Engineer: The target is a DUF4375 domain-containing protein from Alteromonadaceae, and the binder is a 65-residue minibinder.
Target sequence: MADSLDVVFEFVEPVIEKLEKKGSDSLSELETTILSVWLLEADVNNGGFNQYFWNSSGDFANQVVSSLHNIGAVETAGIVKAALANFPNSTPPTNRIERQNTLEALEESGALKLDSLDSEFYEYPCDLTELMYQYLLNQGAVSGT
Starting binder sequence: MKFSLEDFENLTPRQQEIRDVLEDDFGIDEEAFEELAEADADPSKVHNRISYLILLAIQVIRKKR

Predicted starting complex, target first:
Amino acid sequence: MADSLDVVFEFVEPVIEKLEKKGSDSLSELETTILSVWLLEADVNNGGFNQYFWNSSGDFANQVVSSLHNIGAVETAGIVKAALANFPNSTPPTNRIERQNTLEALEESGALKLDSLDSEFYEYPCDLTELMYQYLLNQGAVSGT
Amino acid sequence: MKFSLEDFENLTPRQQEIRDVLEDDFGIDEEAFEELAEADADPSKVHNRISYLILLAIQVIRKKR
Repeated sequence: MADSLDVVFEFVEPVIEKLEKKGSDSLSELETTILSVWLLEADVNNGGFNQYFWNSSGDFANQVVSSLHNIGAVETAGIVKAALANFPNSTPPTNRIERQNTLEALEESGALKLDSLDSEFYEYPCDLTELMYQYLLNQGAVSGT
Repeated sequence: MKFSLEDFENLTPRQQEIRDVLEDDFGIDEEAFEELAEADADPSKVHNRISYLILLAIQVIRKKR
């Protein structure tokens, strides 16, 4: 029986290559859903929401709340929505350089309030790996064991 | 960045948990992790062995909690 993390990674790995070669417009809704959640989970655990918005993972920041709802991660979607609210109009720039500049300005002014949201995320109200795995099963993209 | 040598003593509790698991359970020492993190700083390369390792460590952390 395959580990659910390994199943999700096997799906994500070619999606990352597709993103790099063909751009985000080449991705299906399923591919975008899983990739955006995968990148969110990895970067928030690595360095908090600050790291997430700083890295290219944040290019998906305006999609990932919808992606979390798609997999049923409602509580986590609420946490991410609160993190987005740190940005003007709750909308981080999609352009990475603009987003990095905005993040620096917010941090310098003292307006950036992410630490408590990192802590909420780390409580793992949703089992994100399991939800991604179940979503892949439900969409017919992987086989059950 | 947060796993760089200059920031070693300033790791967050979460980063420290991840580092400990990677070293203890998977044999990935700090130098190896920092090399991977530095290589992963290229945003055109979402080529991300670091992401898998982080989430692998999180599975261990969540099971041991």
How does the starting design sit?

Analyst: Mostly through its third helix. Binder L55 lies against target L5, W38, E41 and A42, with Y52 beside it on L5, F9 and W38 and hydrogen-bonded to D6. Further along, I58 touches N45 and Y124, and R62 forms a salt bridge with D127. The first helix adds R14, on N45 and Y122, and Q15, on the backbone of N46. Both the complexes and the verdicts on binding come from computer models, not from measurements.

Engineer: The first round is L55I/I58L, two swaps among greasy side chains on helix 3. Could you give me your verdict: a help, a hindrance, or neither for predicted binding?

Analyst: A hindrance, and a large one by prediction. L55 fills the area around W38 and I58 covers N45 and Y124, but the model can't place the changed binder reliably, so there are no new contacts to compare. Perhaps the shape of these side chains matters as well as their greasiness. The starting design remains the working design.

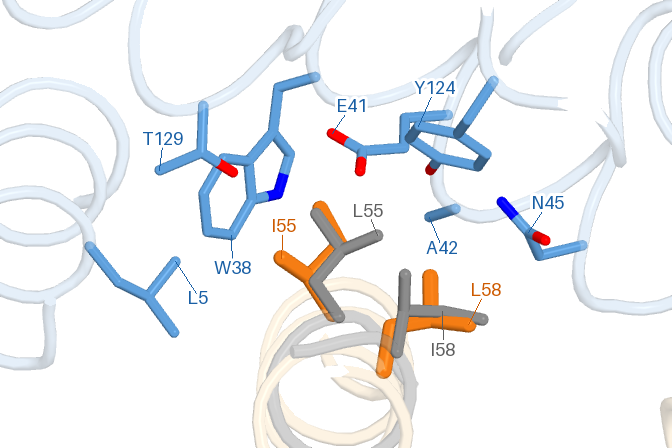
L55I/I58L beside target residues L5, W38, E41, A42, N45, Y124 and T129, with old side chains gray, new ones orange and the target blue. Dashes in these pictures mark polar contacts in a single prediction; the text goes by what most predictions agree on, which may be fewer bonds.

Engineer: Next is F33L/L55Y. F33 is on helix 2, and L55 is the residue against W38. Can the pair be regarded as beneficial for predicted engagement of the target?

Analyst: No, it is predicted to be detrimental. Position 33 has no steady target contact before or after. Y55 keeps all of leucine's neighbors, adds M132, and gains hydrogen bonds to E41 and the backbone of W38. Meanwhile F3 loses N46 and Y52 loses W38. The larger ring may crowd its surroundings, which would offset the new bonds. The working design stays as it was.

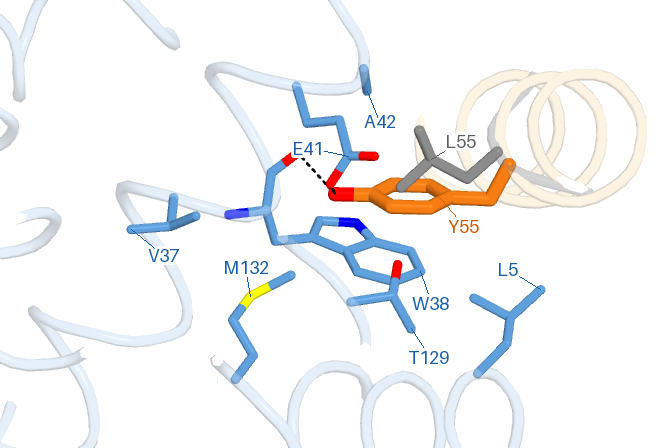
L55Y near target residues L5, W38, E41, A42 and M132.

Engineer: Then S51G/L55Y, which pairs the same tyrosine with a glycine one turn earlier, where S51 makes only slight contact with W38 and A42. Real talk, is it bad news for predicted binding?

Analyst: Yes, predicted binding suffers badly. No reliable placement comes out of the model, so neither new residue has contacts to discuss. Glycine tends to loosen helices, which may add to the trouble, but the pair can't be separated. Neither mutation is carried forward.

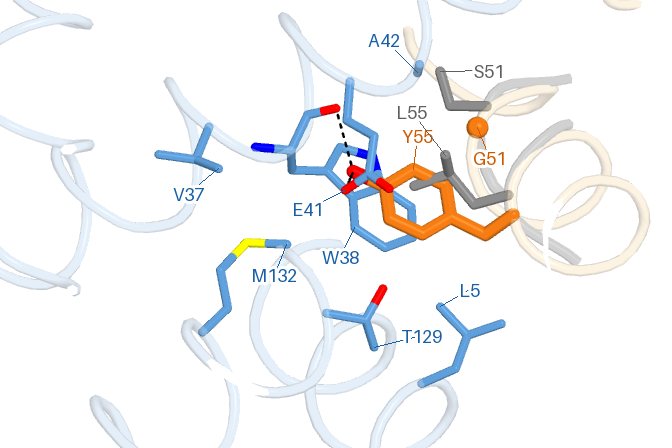
S51G/L55Y near target residues L5, W38, E41, A42 and M132.

Engineer: S44A/N48H comes next, near the start of helix 3. Neither S44 nor N48 has a steady target contact. Does the pair strengthen the predicted binding of the binder to the target?

Analyst: Yes, predicted binding gets stronger. H48 now lies against F9, V12, E13, I16 and W38, with hydrogen bonds to W38 and the backbone of F9. A44 only grazes I16 and E20. Histidine's ring is flat and also polar, which plausibly suits a patch that mixes greasy and polar groups. The contacts point to H48, though the two mutations were tested together. Both enter the working design.

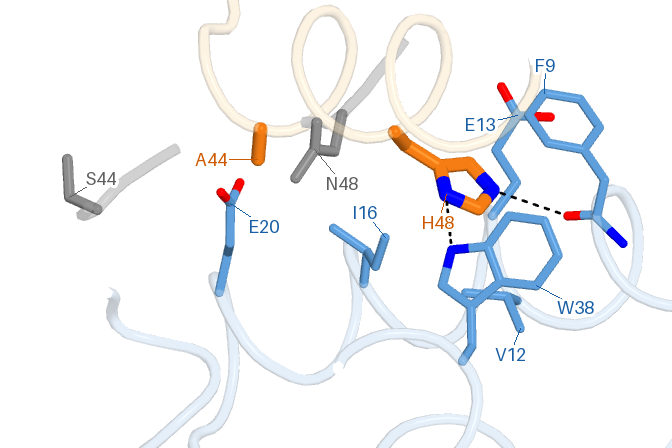
S44A/N48H near target residues F9, V12, E13, I16, E20 and W38.

Engineer: On that new working design, the next round is L55A/I58T, so both helix 3 positions get smaller side chains. Is predicted binding diminished in this variant?

Analyst: Yes, diminished, according to the prediction. A55 still reaches L5 and W38 but loses E41 and A42, while T58 keeps both N45 and Y124. Y52 also loses its packing on D6. Alanine probably leaves space that leucine had filled, though threonine's share of the loss is unknown. The working design is unchanged.

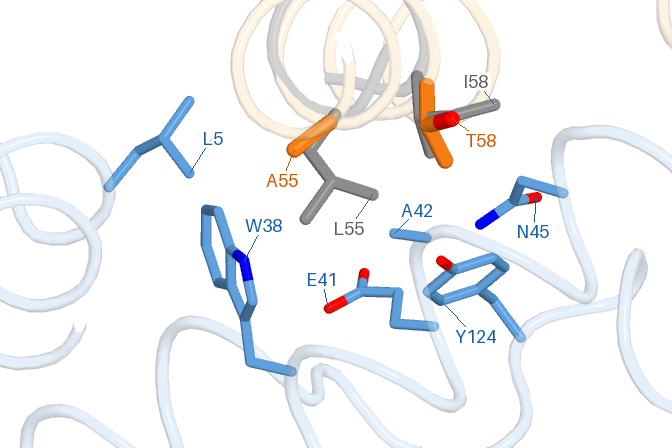
L55A/I58T near target residues L5, W38, E41, A42, N45 and Y124.

Engineer: Now K45A/I54K. K45 holds a salt bridge with target E17, and I54 rests on N46. What's your verdict: a help, a hindrance, or neither for predicted binding?

Analyst: A hindrance, with a large predicted loss. A45 has no steady contact, so the link to E17 is gone. K54 stays on N46 and even hydrogen-bonds to it, and R65 picks up a salt bridge with E123. Against that, H48 loses V12 and its bond to the backbone of F9. Alanine is probably too short to replace what lysine did at 45, but the pair doesn't show which mutation costs more. Both are dropped.

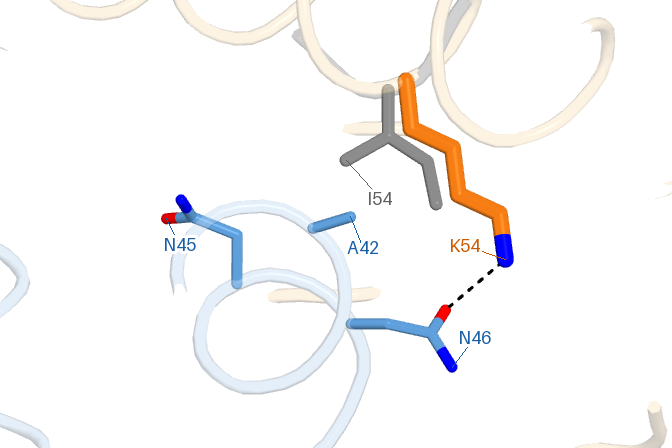
I54K near target residues A42, N45 and N46.

Engineer: The next pair is K2S/A44T. K2 is in the opening loop, lightly touching N46 and Q51, and A44 grazes I16 and E20. Can it be regarded as beneficial for predicted engagement?

Analyst: No, the prediction calls it detrimental. T44 does gain packing and a hydrogen bond on E20, and Q59 gains one to T129. But H48 loses its bonds to W38 and the backbone of F9, and S2 touches only N46. Perhaps the bulkier threonine disturbs the nearby histidine, though K2S could also contribute. The working design keeps K2 and A44.

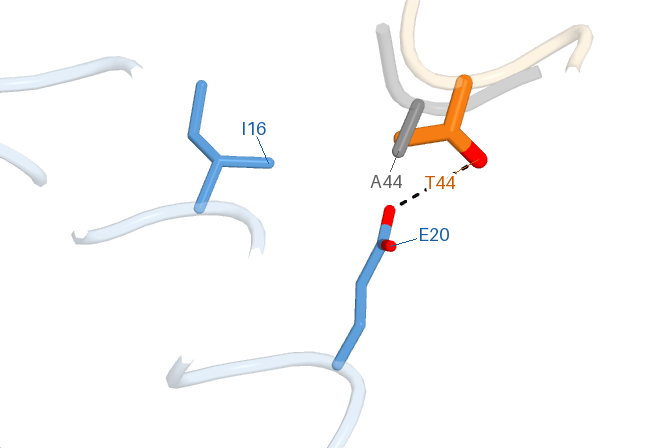
A44T near target residues I16 and E20.

Engineer: L55Y/R65K brings tyrosine back at 55, now with H48 present, and swaps one positive residue for another at 65, by Y122. Real talk, is it bad news for predicted binding?

Analyst: Yes, and the predicted drop is large. Y55 again keeps leucine's neighbors and hydrogen-bonds to E41 and the backbone of W38. K65 grazes Y122 just as R65 did. Elsewhere, H48 loses its bond to W38 and Y52 loses its packing on D6. Tyrosine's extra bulk may push on these neighbors. L55 and R65 stay.

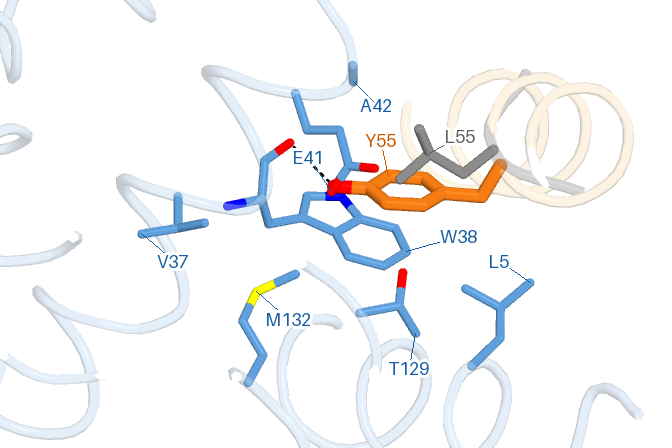
L55Y near target residues L5, W38, E41, A42 and M132.

Engineer: R14S/A44S turns to helix 1, where R14 hydrogen-bonds to N45 and rests on Y122, and also restores serine at 44. Does it strengthen the predicted binding?

Analyst: No, predicted binding gets much weaker. S14 still touches Y122 but loses N45, and S44 has no steady contact. The whole binder shifts, and H48 loses V12 and the backbone of F9, while S51 gains a hydrogen bond to W38. Serine is probably too short to do arginine's job, though S44 may share the blame. Neither mutation is kept.

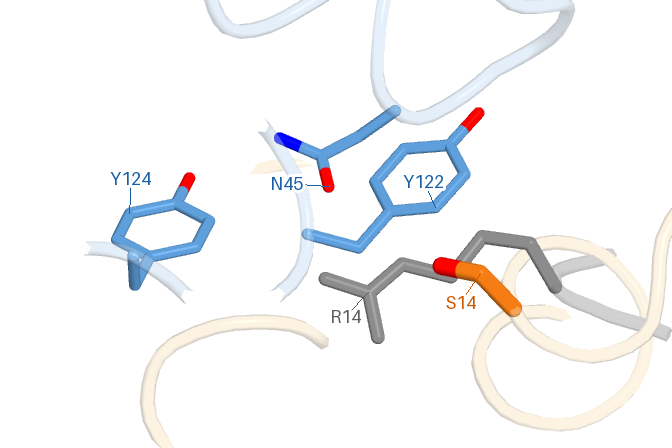
R14S near target residues N45, Y122 and Y124.

Engineer: Next, L55M/I58L, with methionine against W38 and leucine by Y124. Is predicted binding diminished here?

Analyst: Yes, greatly diminished by prediction. As with the isoleucine and leucine pair, the model can't settle on a placement, so the contacts can't explain the loss. Methionine is greasy but more flexible than leucine, which may fit this spot less well. The working design stands.

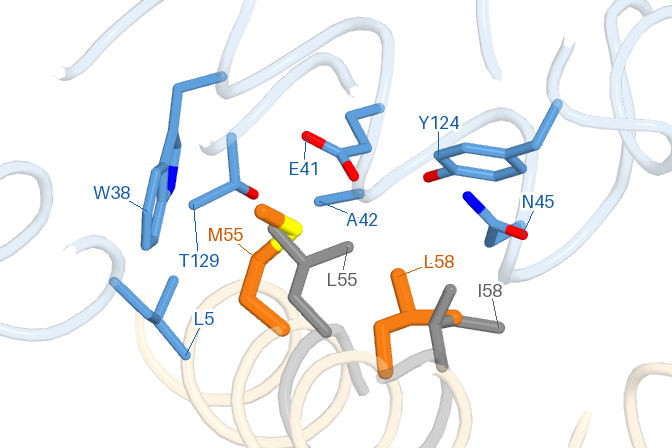
L55M/I58L near target residues L5, W38, E41, A42, N45 and Y124.

Engineer: D42Q/R62N removes two charges: D42, in the loop before helix 3 and close to the like-charged E20, and R62, which pairs with D127. A help, a hindrance, or neither for predicted binding?

Analyst: Neither, really; the prediction is about level. Q42 has no steady contact, so the clash of charges with E20 goes. N62 keeps Y124 but loses D127 altogether. One plausible reading is that the relief at 42 offsets the lost salt bridge. A tie doesn't replace the working design, so D42 and R62 stay.

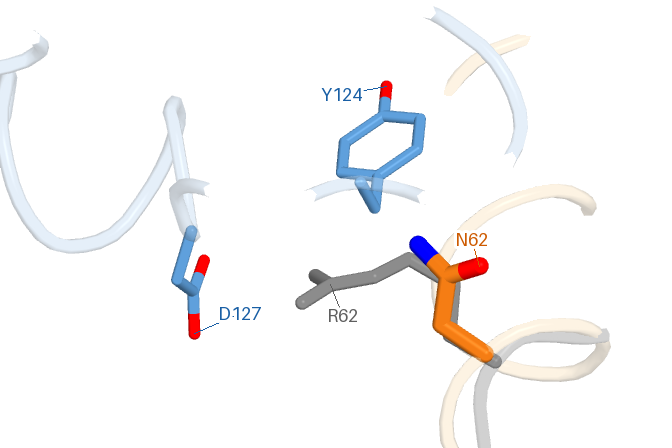
R62N near target residues Y124 and D127.

Engineer: D42N/Y52F takes the charge off 42 in another way and removes the hydroxyl from Y52, which bonds to D6. Can it be regarded as beneficial for predicted engagement?

Analyst: No, the prediction finds it inconsequential. F52 keeps L5, D6 and F9 and loses only the hydrogen bond. N42 grazes E20 without the repulsion, and F3 settles on N46 as M1 leaves it. The ring at 52 may matter more than its hydroxyl, unless N42 hides a small cost. The working design is unchanged.

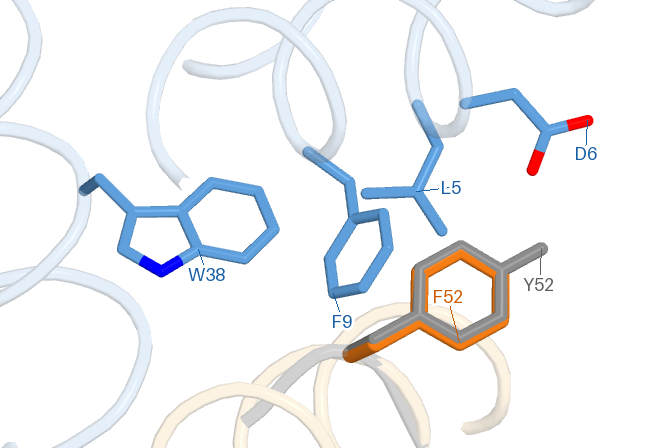
Y52F near target residues L5, D6, F9 and W38.

Engineer: F3Y/R65A tests the two ends of the chain: F3 grazes N46, and R65 grazes Y122. Real talk, is it bad news for predicted binding?

Analyst: No, it's neutral news, with predicted binding about the same. Y3 moves onto Q51, A65 touches nothing steadily, and M1 leaves N46. Both original contacts were slight, which probably explains why so little changes. The mutations are not carried forward.

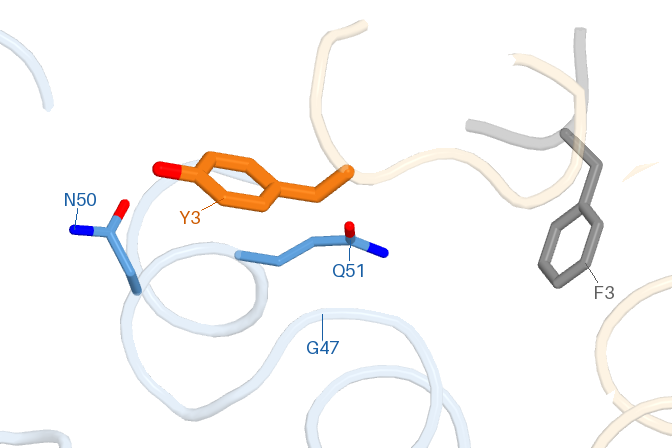
F3Y near target residues G47, N50 and Q51, with the old binder laid onto the new pose.

Engineer: H47N/L55R puts a positive charge at 55, close to E41, and trims H47, which lightly touches D43. Does it strengthen the predicted binding?

Analyst: No, predicted binding gets much weaker. R55 does form a salt bridge with E41 and a hydrogen bond to the backbone of W38, and R65 pairs with E123. But R55 loses A42, and N47 has no steady contact. Placing a charge among greasy neighbors probably costs more than the salt bridge returns. L55 and H47 remain.

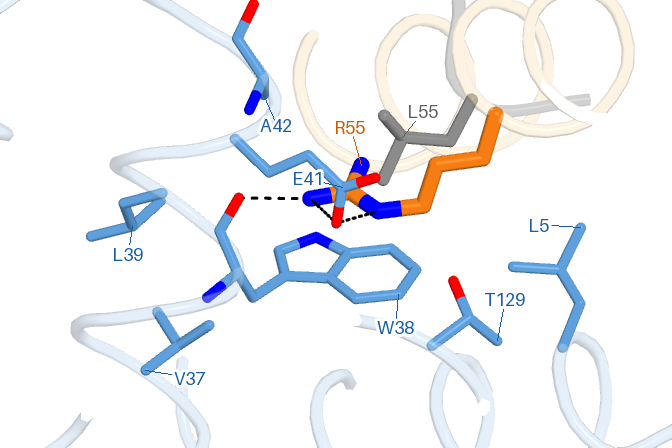
L55R near target residues L5, W38, E41 and A42.

Engineer: D42P/K45M removes the acid near E20 and also gives up K45's salt bridge with E17. Is predicted binding diminished?

Analyst: No; the prediction has it enhanced. M45 now packs on E13 and I16, and P42 makes no steady contact, so the like charge beside E20 is gone. Methionine's long, greasy side chain plausibly suits I16, while proline may simply help by not being acidic. The two shares can't be separated. Both mutations join A44 and H48 in the working design.

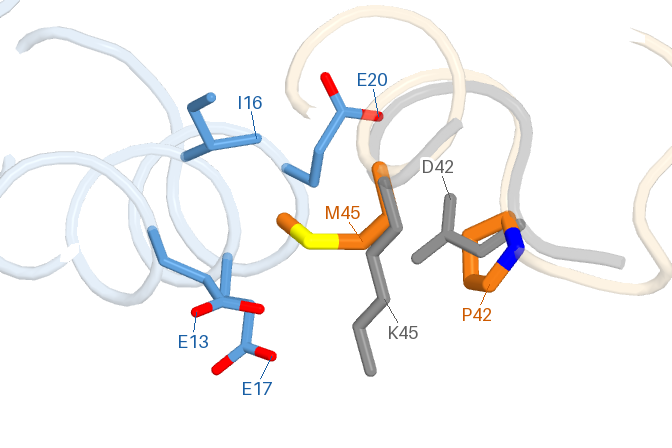
D42P/K45M near target residues E13, I16, E17 and E20.

Engineer: On that updated design, R14N/A44S revisits two positions, with asparagine at 14 this time. What's your verdict for predicted binding: a help, a hindrance, or neither?

Analyst: A hindrance, by a clear predicted margin. N14 keeps Y122 but loses the bond to N45. S44 gains a hydrogen bond to E20, yet the binder shifts and R62 loses its packing on D127. Asparagine's shorter reach is a likely factor, as it was for serine, though S44 is again part of the pair. R14 and A44 stay.

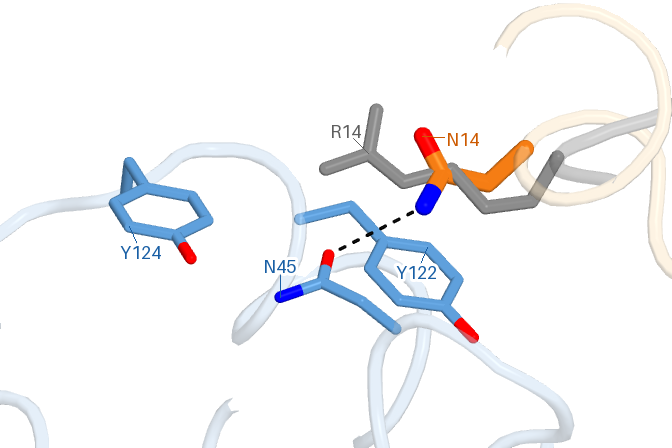
R14N near target residues N45, Y122 and Y124.

Engineer: F33L/I58V trims position 33, which is away from the target, and shortens the side chain on N45 and Y124. Can it be regarded as beneficial for predicted engagement?

Analyst: Yes, it is predicted to be beneficial. V58 keeps both N45 and Y124, and F3 now rests on N46. L33, like F33, has no steady target contact. Valine may simply fit a tight spot better, but the contacts barely change and don't really explain the gain. Both mutations enter the working design.

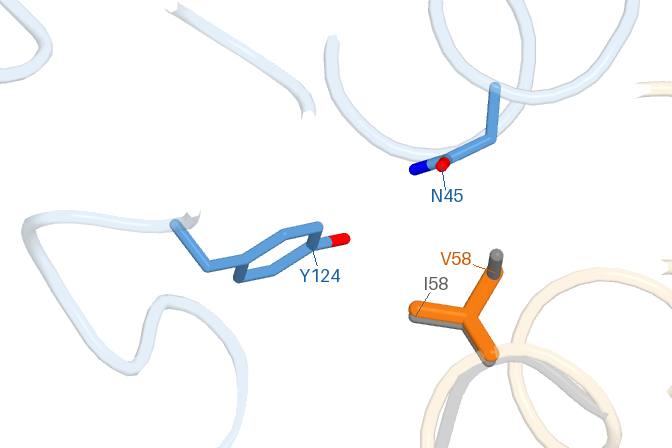
I58V near target residues N45 and Y124.

Engineer: V58Y/R62I puts a large ring at 58 and swaps the arginine paired with D127 for a greasy residue. Real talk, is it bad news for predicted binding?

Analyst: Yes, predicted binding suffers badly. Y58 keeps N45 and Y124 and adds a hydrogen bond to the backbone of Y122, but I62 keeps only Y124, and I18 loses N45. The big ring may be crowding out I18, while the lost charge pair at D127 may also count. Neither mutation is kept.

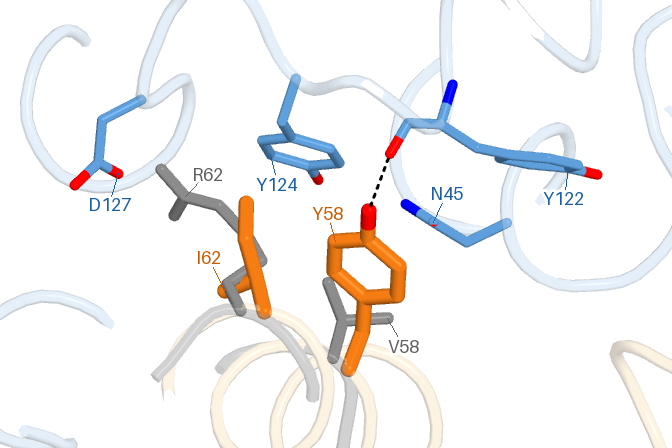
V58Y/R62I near target residues N45, Y122, Y124 and D127.

Engineer: So which design finishes best?

Analyst: The one carrying F33L, D42P, S44A, K45M, N48H and I58V, predicted to bind far better than the start.
Final binder sequence: MKFSLEDFENLTPRQQEIRDVLEDDFGIDEEALEELAEADAPPAMVHHRISYLILLAVQVIRKKR

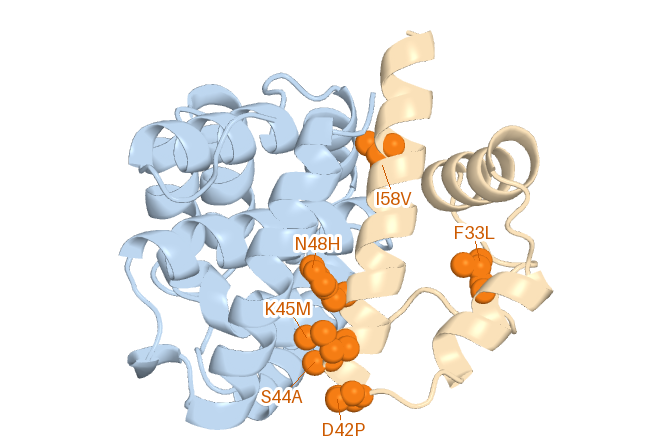
The whole final complex, target pale blue and binder pale orange, with the side chains that differ from the start as orange spheres.

Engineer: What does this target want from a binder?

Analyst: The predictions favor a third helix that carries most of the interface. At 55 they favor leucine against L5, W38, E41 and A42: isoleucine, methionine, alanine, tyrosine and arginine all came out worse, though always alongside another mutation. Extra hydrogen bonds there didn't rescue tyrosine or arginine. At 48 they favor histidine, polar but flat, among F9, V12, E13, I16 and W38, with small alanine at 44.

At 45, a long greasy methionine on E13 and I16 did well alongside proline at 42. Near E20, acid looks unnecessary: uncharged replacements at 42 were level or better, always in pairs. At 58, compact valine is favored by N45 and Y124, while tyrosine there fell with R62I. On helix 1, keep R14 for N45 and Y122, since both shorter polar replacements lost ground, each time with serine at 44.

Some contacts look negotiable. Y52's bond to D6 and R62's salt bridge with D127 each disappeared without a predicted loss, though each time position 42 changed too. The main things to avoid are bulk or charge at 55, and counting new hydrogen bonds as proof of better predicted binding.